Designing a nanobody against IscA

A histidine on a helix of IscA, an iron-binding protein of Fe-S cluster assembly from Bacillales, sits among the aromatic rings of a nanobody. Its side chain can both lie against a ring and form hydrogen bonds, and in the starting model it does both. IscA is our target, and the 119-residue nanobody is our binder.

Target sequence: MIITNEAELLLKEFLDAHGLEGIRLTVEAGDHGPQFSITFDEPQEFDVIQKIRGIRVAVDAQLTDTDLLVLDAEEGPGGRGIVLRS

Starting binder: QVQLQESGGGLVQAGGSLRLSCAASGYSVSEGYHAWYRQAPGKEREFVAAISRSGSTNYADSVKGRFTISRDNAKNTVYLQMNSLKPEDTAVYYCAAWVNLNGRFWLYWGQGTQVTVSS

Modelled complex:
Amino acid sequence: MIITNEAELLLKEFLDAHGLEGIRLTVEAGDHGPQFSITFDEPQEFDVIQKIRGIRVAVDAQLTDTDLLVLDAEEGPGGRGIVLRS
Amino acid sequence: QVQLQESGGGLVQAGGSLRLSCAASGYSVSEGYHAWYRQAPGKEREFVAAISRSGSTNYADSVKGRFTISRDNAKNTVYLQMNSLKPEDTAVYYCAAWVNLNGRFWLYWGQGTQVTVSS
Repeated sequence: MIITNEAELLLKEFLDAHGLEGIRLTVEAGDHGPQFSITFDEPQEFDVIQKIRGIRVAVDAQLTDTDLLVLDAEEGPGGRGIVLRS
Repeated sequence: QVQLQESGGGLVQAGGSLRLSCAASGYSVSEGYHAWYRQAPGKEREFVAAISRSGSTNYADSVKGRFTISRDNAKNTVYLQMNSLKPEDTAVYYCAAWVNLNGRFWLYWGQGTQVTVSS
């Protein structure tokens, strides 16, 4: 997984302000099948823990093929956000 | 479409109490990370309280022991109970949420509700 400079800045600013250390990557049901999901939840027991650019990333053990994913920052209708691209 | 609508602001005397509500639509509050922020005139917006998806809470030092964040999944609403209010709590209070939508993790803001604490 790659974290862009923009995503790193947004995430670190938010995580620091809220006393959080990282993100958790999971899969949730979507209208057209499974979709990746990002949360600020604490790691689960069997998560694969990575530290990328100083950010703890907990990956659900059931997830595969995450090495090519890119975590990026983006402007959207509600303001700034984090997007996960393949 | 995700929307957040604050309510419950108003004028209250010092030492009083007020409960703010943040009604969410377009997602379930059980799936979001929610926070309250406030902004006083001439100041930067500051963090007040947060509640995680698991229900863990965190508070700014200035409000610990006086304010309580909570949520009601059945009403799809996040609350801020404010007790022992002080004039320095006067601000516009904003609800914020981080929500997953279509492979994106978005930050949404409400419009704000005014809280005025008189001496």

Every structure and change in binding described here is a computer prediction, with nothing observed in an experiment. Residues are numbered sequentially along each chain, without an antibody numbering scheme.

The binder's first binding loop, CDR1, joins its framework around the target's His18. CDR2 reaches toward the target's Thr39, and CDR3 lies along the target strands that carry Ile38 and Ile82. Each variant is made from the best design so far, the incumbent, and compared with it.

Variant 1. Swapping Asn100 to Ser in CDR3 makes the binder far worse at holding the target, according to the prediction. Asparagine rests against the target's Ser37 and hydrogen bonds to both that residue and the backbone of Ile38. Serine keeps only the bond to Ser37, so it may be too short to reach Ile38 as this loop sits.

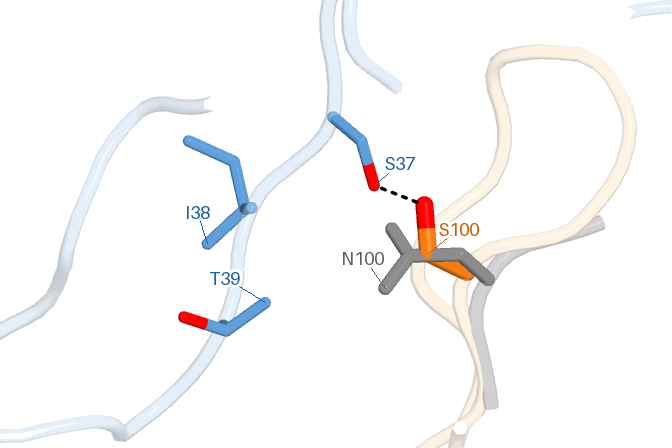
Binder Asn100 to Ser, with the old side chain in gray, the new one in orange, and target residues Ser37, Ile38 and Thr39 in blue. Each close-up shows one of several predicted models, with close polar atoms joined by dashes; the discussion ignores those that don't recur across predictions.

Variant 2. With Asn102 to Gly and Phe105 to Leu, both in CDR3, predicted affinity improves, and this becomes the incumbent. Position 102 only grazes the target's Gln35 either way. Leucine gives up the target's Thr39 but stays against Ile38, Phe40 and Ile82 and keeps the backbone bond to Ile82. Farther along, binder residues 107 to 109 gain contacts with the target's Pro77 and Gly78. The loop may be settling into a better fit, though neither swap can be credited alone.

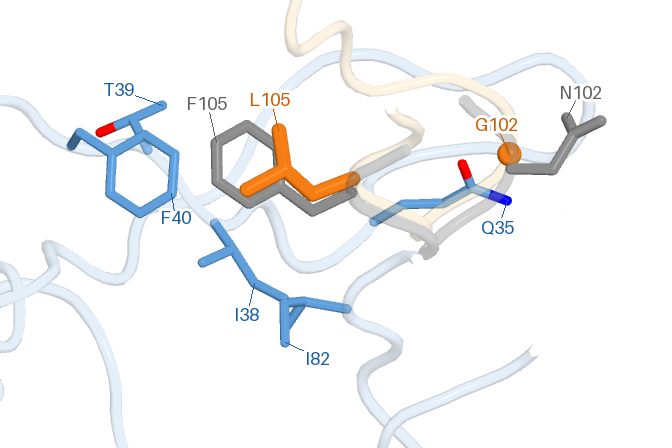
Binder Phe105 to Leu and Asn102 to Gly, with target Gln35, Ile38, Thr39, Phe40 and Ile82.

Variant 3. If Arg53 goes to Ser in CDR2 and Trp98 to Ile in CDR3, the incumbent is expected to remain much the better binder. Arginine forms salt bridges with the target's Glu28 and Asp41, while tryptophan lies against its Phe14 and Phe40. The variant cannot be placed reliably on the target, so lost charge pairing and lost aromatic surface are only plausible causes.

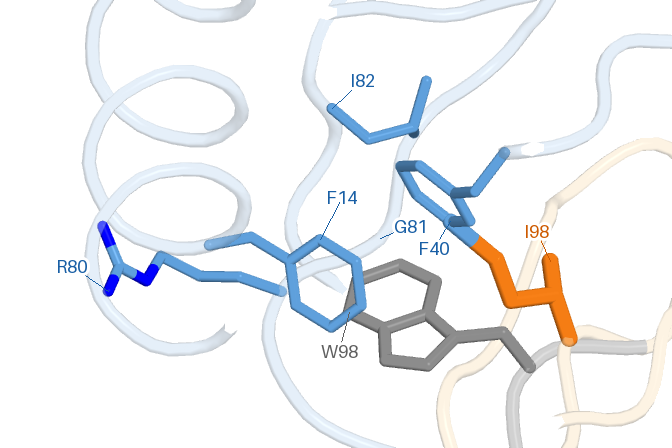
Binder Trp98 to Ile, with target residues including Phe14, Phe40 and Ile82.

Variant 4. With Leu105 to Gln, modelled binding goes down sharply. Glutamine keeps the backbone bond to the target's Ile82 and adds a hydrogen bond to Ser37, but loses touch with Phe40. The binder's Asn100 also loses its bond to the target's Ile38. A polar amide is probably a poor exchange for leucine in such greasy surroundings.

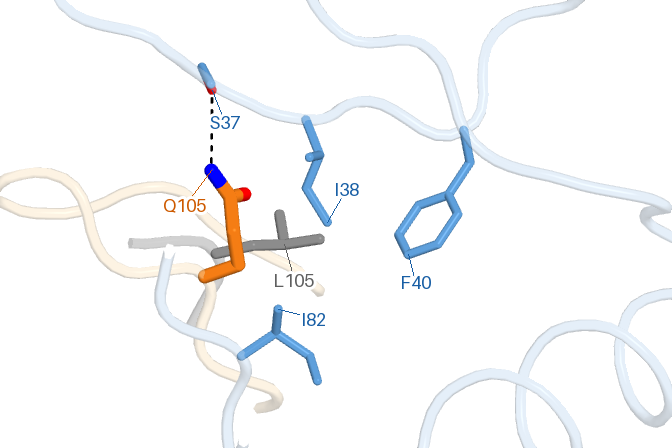
Binder Leu105 to Gln, with target Ser37, Ile38, Phe40 and Ile82.

Variant 5. Swapping Leu105 to Val and Leu107 to Trp in CDR3 is predicted to loosen the binder's hold greatly. The shorter valine hardly reaches the target's Ile38 and Ile82, and the backbone bond to Ile82 disappears. Position 107 trades its backbone bond with the target's Gly78 for contact with Phe14, which the binder's Trp98 no longer touches. Either swap could be unseating the loop.

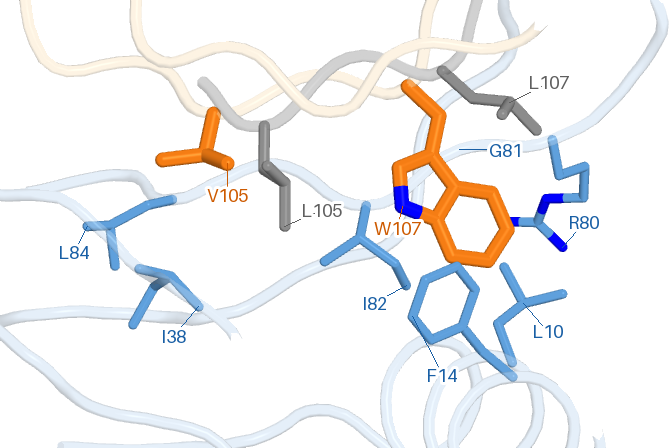
Binder Leu105 to Val and Leu107 to Trp, with target residues including Phe14, Ile38 and Ile82.

Variant 6. For Tyr33 to His in CDR1, computed affinity is severely compromised. Tyrosine nestles among the target's Phe14, His18, Leu20 and Phe40 and hydrogen bonds to His18. Histidine retains only the phenylalanines, which suggests that its smaller ring cannot span the patch.

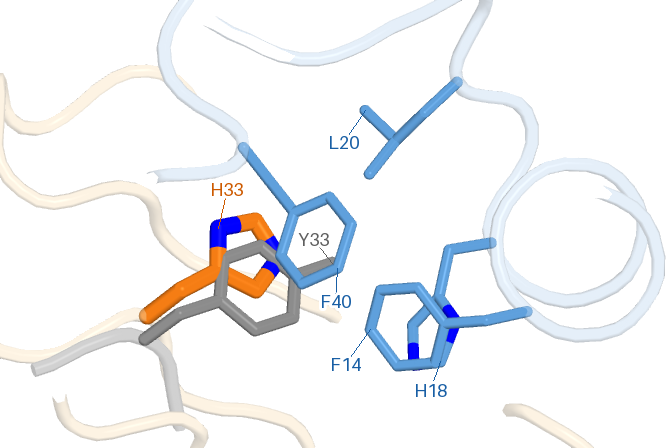
Binder Tyr33 to His, with target Phe14, His18, Leu20 and Phe40.

Variant 7. Swap Tyr33 to Phe, and the incumbent stays far ahead in predicted binding. The ring touches the same target residues as before, but without the hydroxyl it cannot hydrogen bond to His18. Some contacts shift elsewhere too, including loss of the salt bridge from binder Arg53 to target Glu28. Both replacements for Tyr33 lose the His18 bond, so that bond probably matters.

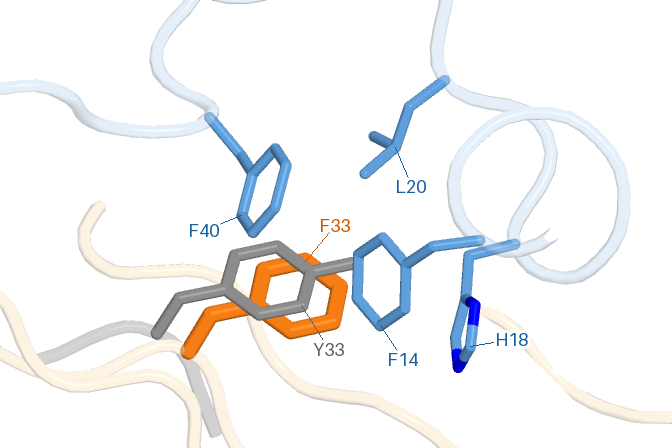
Binder Tyr33 to Phe, with target Phe14, His18, Leu20 and Phe40.

Variant 8. With Asn100 to Ser, now in the loop carrying Gly102 and Leu105, predicted binding goes up, and the swap is carried forward. Here asparagine bonds to the target's Ile38 backbone but merely touches Ser37, whereas serine hydrogen bonds to both. The binder's Gly103 also gains a backbone bond to the target's Phe36. This same swap fares badly in variant 1, so the neighboring changes seem to have positioned the loop to suit a shorter side chain. A rejected swap can deserve another try once its surroundings change.

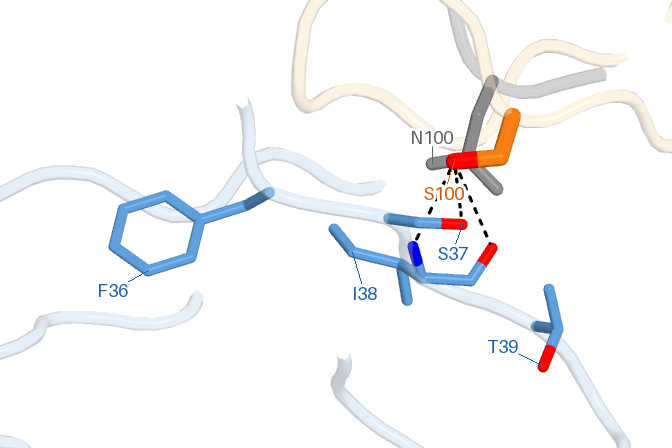
Binder Asn100 to Ser, with target Phe36, Ser37, Ile38 and Thr39.

Variant 9. According to the prediction, Ser100 to Tyr with Arg104 to Asn in CDR3 leaves the binder far less able to hold the target. Tyrosine leans on the target's Ile38 but makes none of serine's hydrogen bonds. Asparagine stays against the target's Val83, but being neutral it cannot keep the salt bridge to Glu74. Either loss could explain the drop.

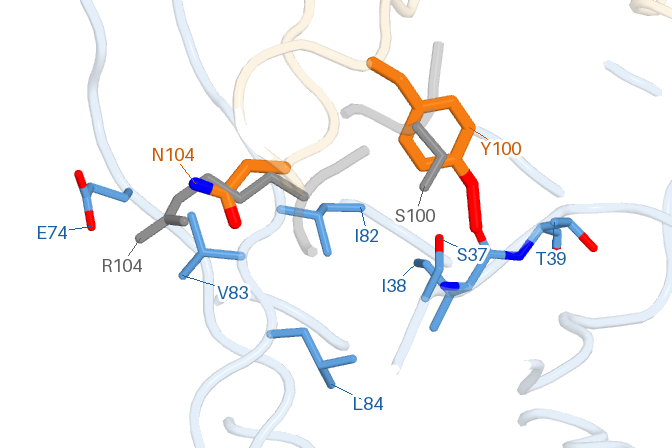
Binder Ser100 to Tyr and Arg104 to Asn, with target residues including Ser37, Ile38, Glu74 and Val83.

Variant 10. For Leu101 to Glu in CDR3, computed affinity is improved, giving a new incumbent. Neither side chain makes lasting contact with the target. The only gain is some way off, where the binder's framework residue Phe47 meets the target's Ala17. Glutamate may suit a position facing water, but the contacts do not really explain this result.

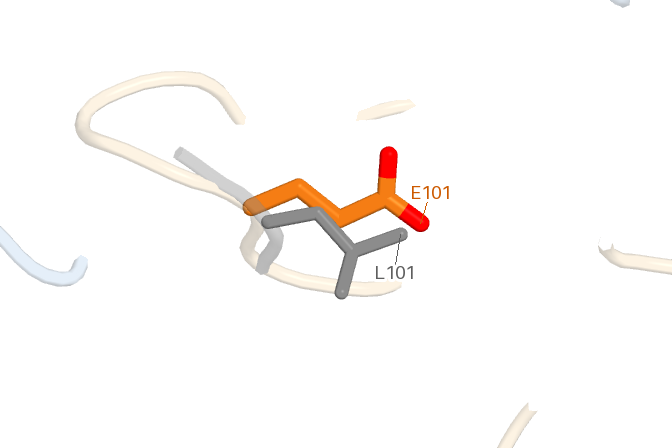
Binder Leu101 to Glu, with no target residue near enough to be drawn.

Variant 11. If Trp98 goes to Val and Gly103 to Trp in CDR3, the incumbent is predicted to bind far better than the variant. Valine keeps the target's Phe14 and Phe40 but misses His18. The new tryptophan spreads over the target's Leu25, Phe36, Ser37, Leu63 and Leu84, yet the backbone bond to Phe36 is lost, as is binder Ser100's bond to Ser37. The added hydrophobic contact apparently cannot repay what the pair gives up.

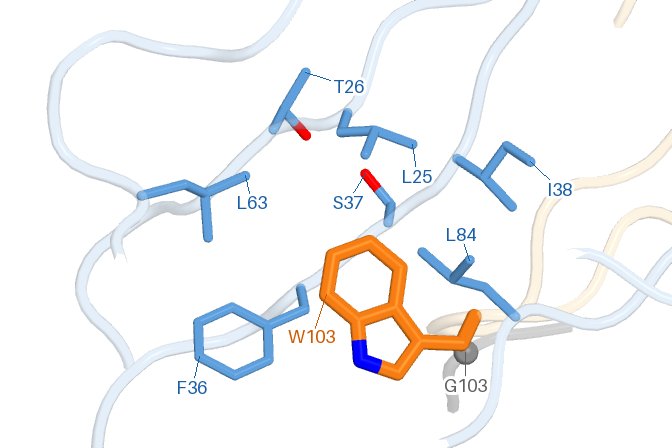
Binder Gly103 to Trp, with target residues including Leu25, Phe36, Ser37, Leu63 and Leu84.

Variant 12. With Leu105 to Tyr, modelled binding falls steeply. Leucine fits against the target's Ile38 and Phe40, while the tyrosine variant yields no trustworthy arrangement of the complex. Phenylalanine occupies this spot in the starting design, so a ring alone is unlikely to be the trouble. The added hydroxyl, or a ring within the altered loop, may be.

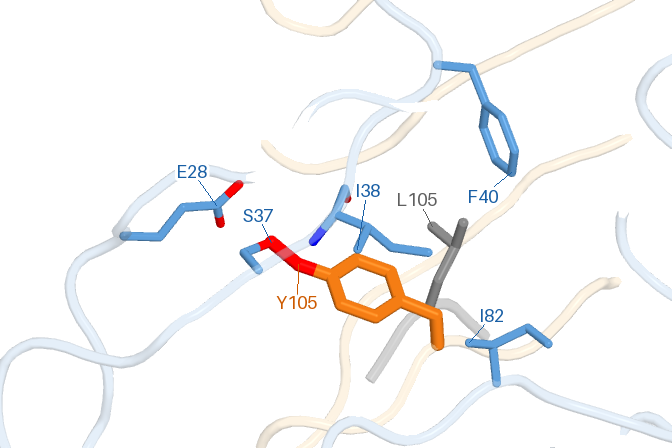
Binder Leu105 to Tyr, with target residues including Ile38, Phe40 and Ile82.

Variant 13. Swapping Arg104 to Gln and Tyr108 to Phe in CDR3 makes the predicted hold on the target much weaker. Glutamine exchanges the salt bridge to the target's Glu74 for a hydrogen bond to the Leu84 backbone. Phenylalanine leaves the target's Pro77 and only brushes Gly78, and bonds to the target's Phe36 and Ile38 backbones go too. As in variant 9, the missing positive charge is a suspect, but it is not tested alone.

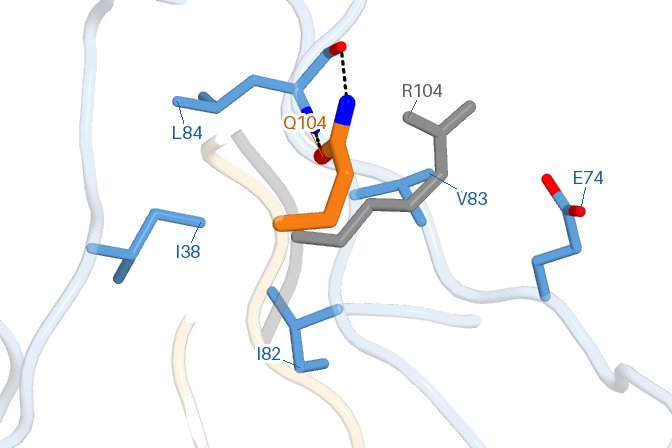
Binder Arg104 to Gln, with target residues including Glu74, Val83 and Leu84.

Variant 14. For Gly103 to Tyr with Tyr108 to Pro, expected affinity is badly compromised. In the incumbent, glycine pairs with the backbone of the target's Phe36 and Leu84, and Tyr108 rests on the target's Pro77. The variant's placement is too uncertain to read contacts from. Bulk at 103 might disturb the pairing, or proline might constrain the end of the loop.

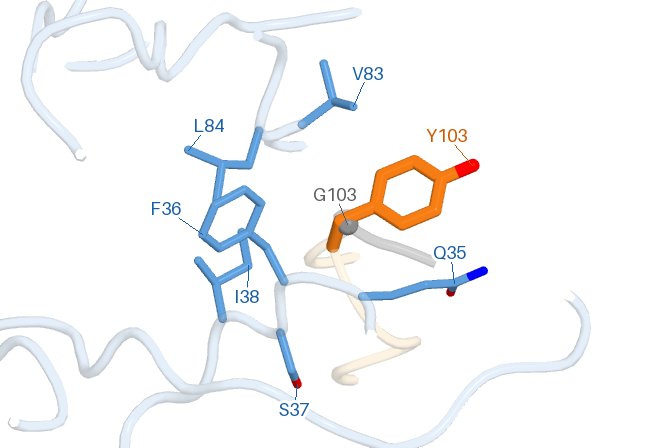
Binder Gly103 to Tyr, with target residues including Phe36, Ser37 and Leu84.

Variant 15. Swap Arg53 to His and Trp98 to Met, and the incumbent remains by far the stronger predicted binder. Histidine scarcely meets the target's Asp41, where arginine has a salt bridge, and methionine keeps the target's Phe14 and Phe40 but not His18. Several CDR3 hydrogen bonds vanish as well. New bonds to Asp41 from the binder's Ser52 and Ser54 do not appear to compensate.

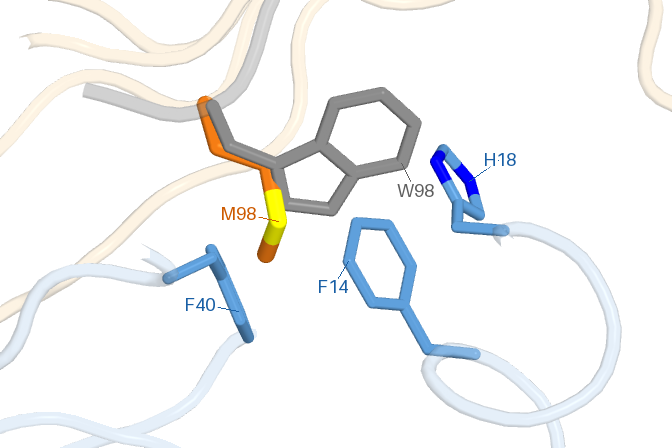
Binder Trp98 to Met, with target Phe14, His18 and Phe40.

Variant 16. With Ser100 to Thr, computed binding goes down, though less than for the other rejected variants. Threonine keeps the bond to the target's Ile38 backbone but only touches Ser37, much like the asparagine replaced in variant 8. Its extra methyl group may turn the hydroxyl away from Ser37.

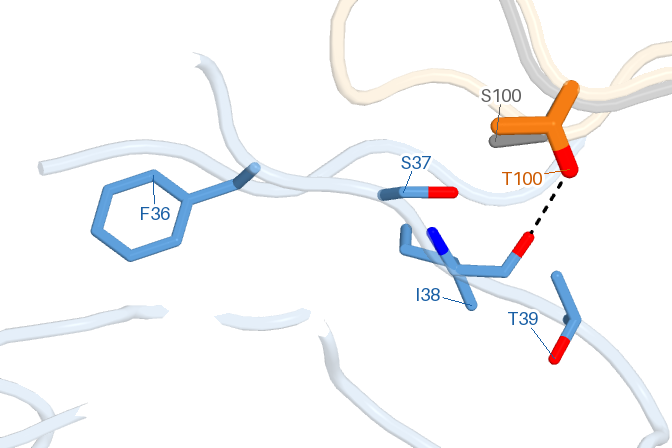
Binder Ser100 to Thr, with target Phe36, Ser37, Ile38 and Thr39.

The best design overall is variant 10, which combines Asn100 to Ser, Leu101 to Glu, Asn102 to Gly and Phe105 to Leu. It is predicted to bind far better than the start, and its interface is modelled with confidence.

Final binder: QVQLQESGGGLVQAGGSLRLSCAASGYSVSEGYHAWYRQAPGKEREFVAAISRSGSTNYADSVKGRFTISRDNAKNTVYLQMNSLKPEDTAVYYCAAWVSEGGRLWLYWGQGTQVTVSS

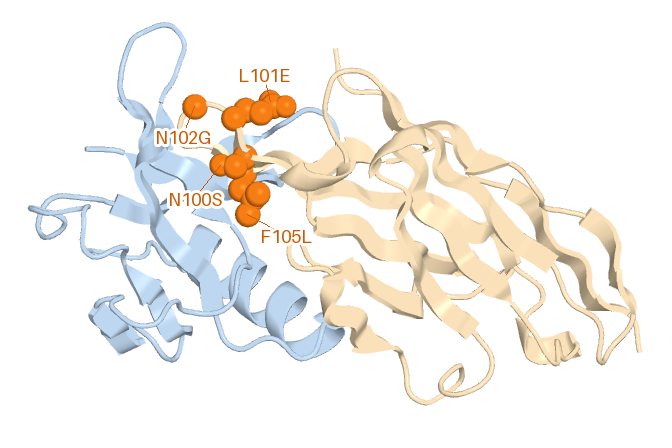
The whole final complex, with the target in pale blue, the binder in pale orange, and side chains that differ from the start as orange spheres.

So what does IscA want from a binder? Around its Phe14, His18 and Phe40, the predictions favor aromatic side chains. The case for the binder's Tyr33, hydroxyl included, is direct, while Trp98 is only ever replaced alongside another residue. The same caveat applies to the binder's Arg53 and Arg104, which pair with the target's Asp41 and Glu74.

Along the target's strands, the predictions favor a CDR3 that lies close enough to bond backbone to backbone. That means leucine at 105 against the hydrophobic patch, probably glycine at 103, and serine at 100 once Gly102 and Leu105 are present. Glutamate is preferred to leucine at 101 for unclear reasons, and binder residues 106 to 109 cover the target loop around Pro77 and Gly78. The swaps to avoid are those that put a polar side chain at 105, remove Tyr33's bond to the target's His18, or gain side-chain contact at the expense of CDR3's backbone hydrogen bonds.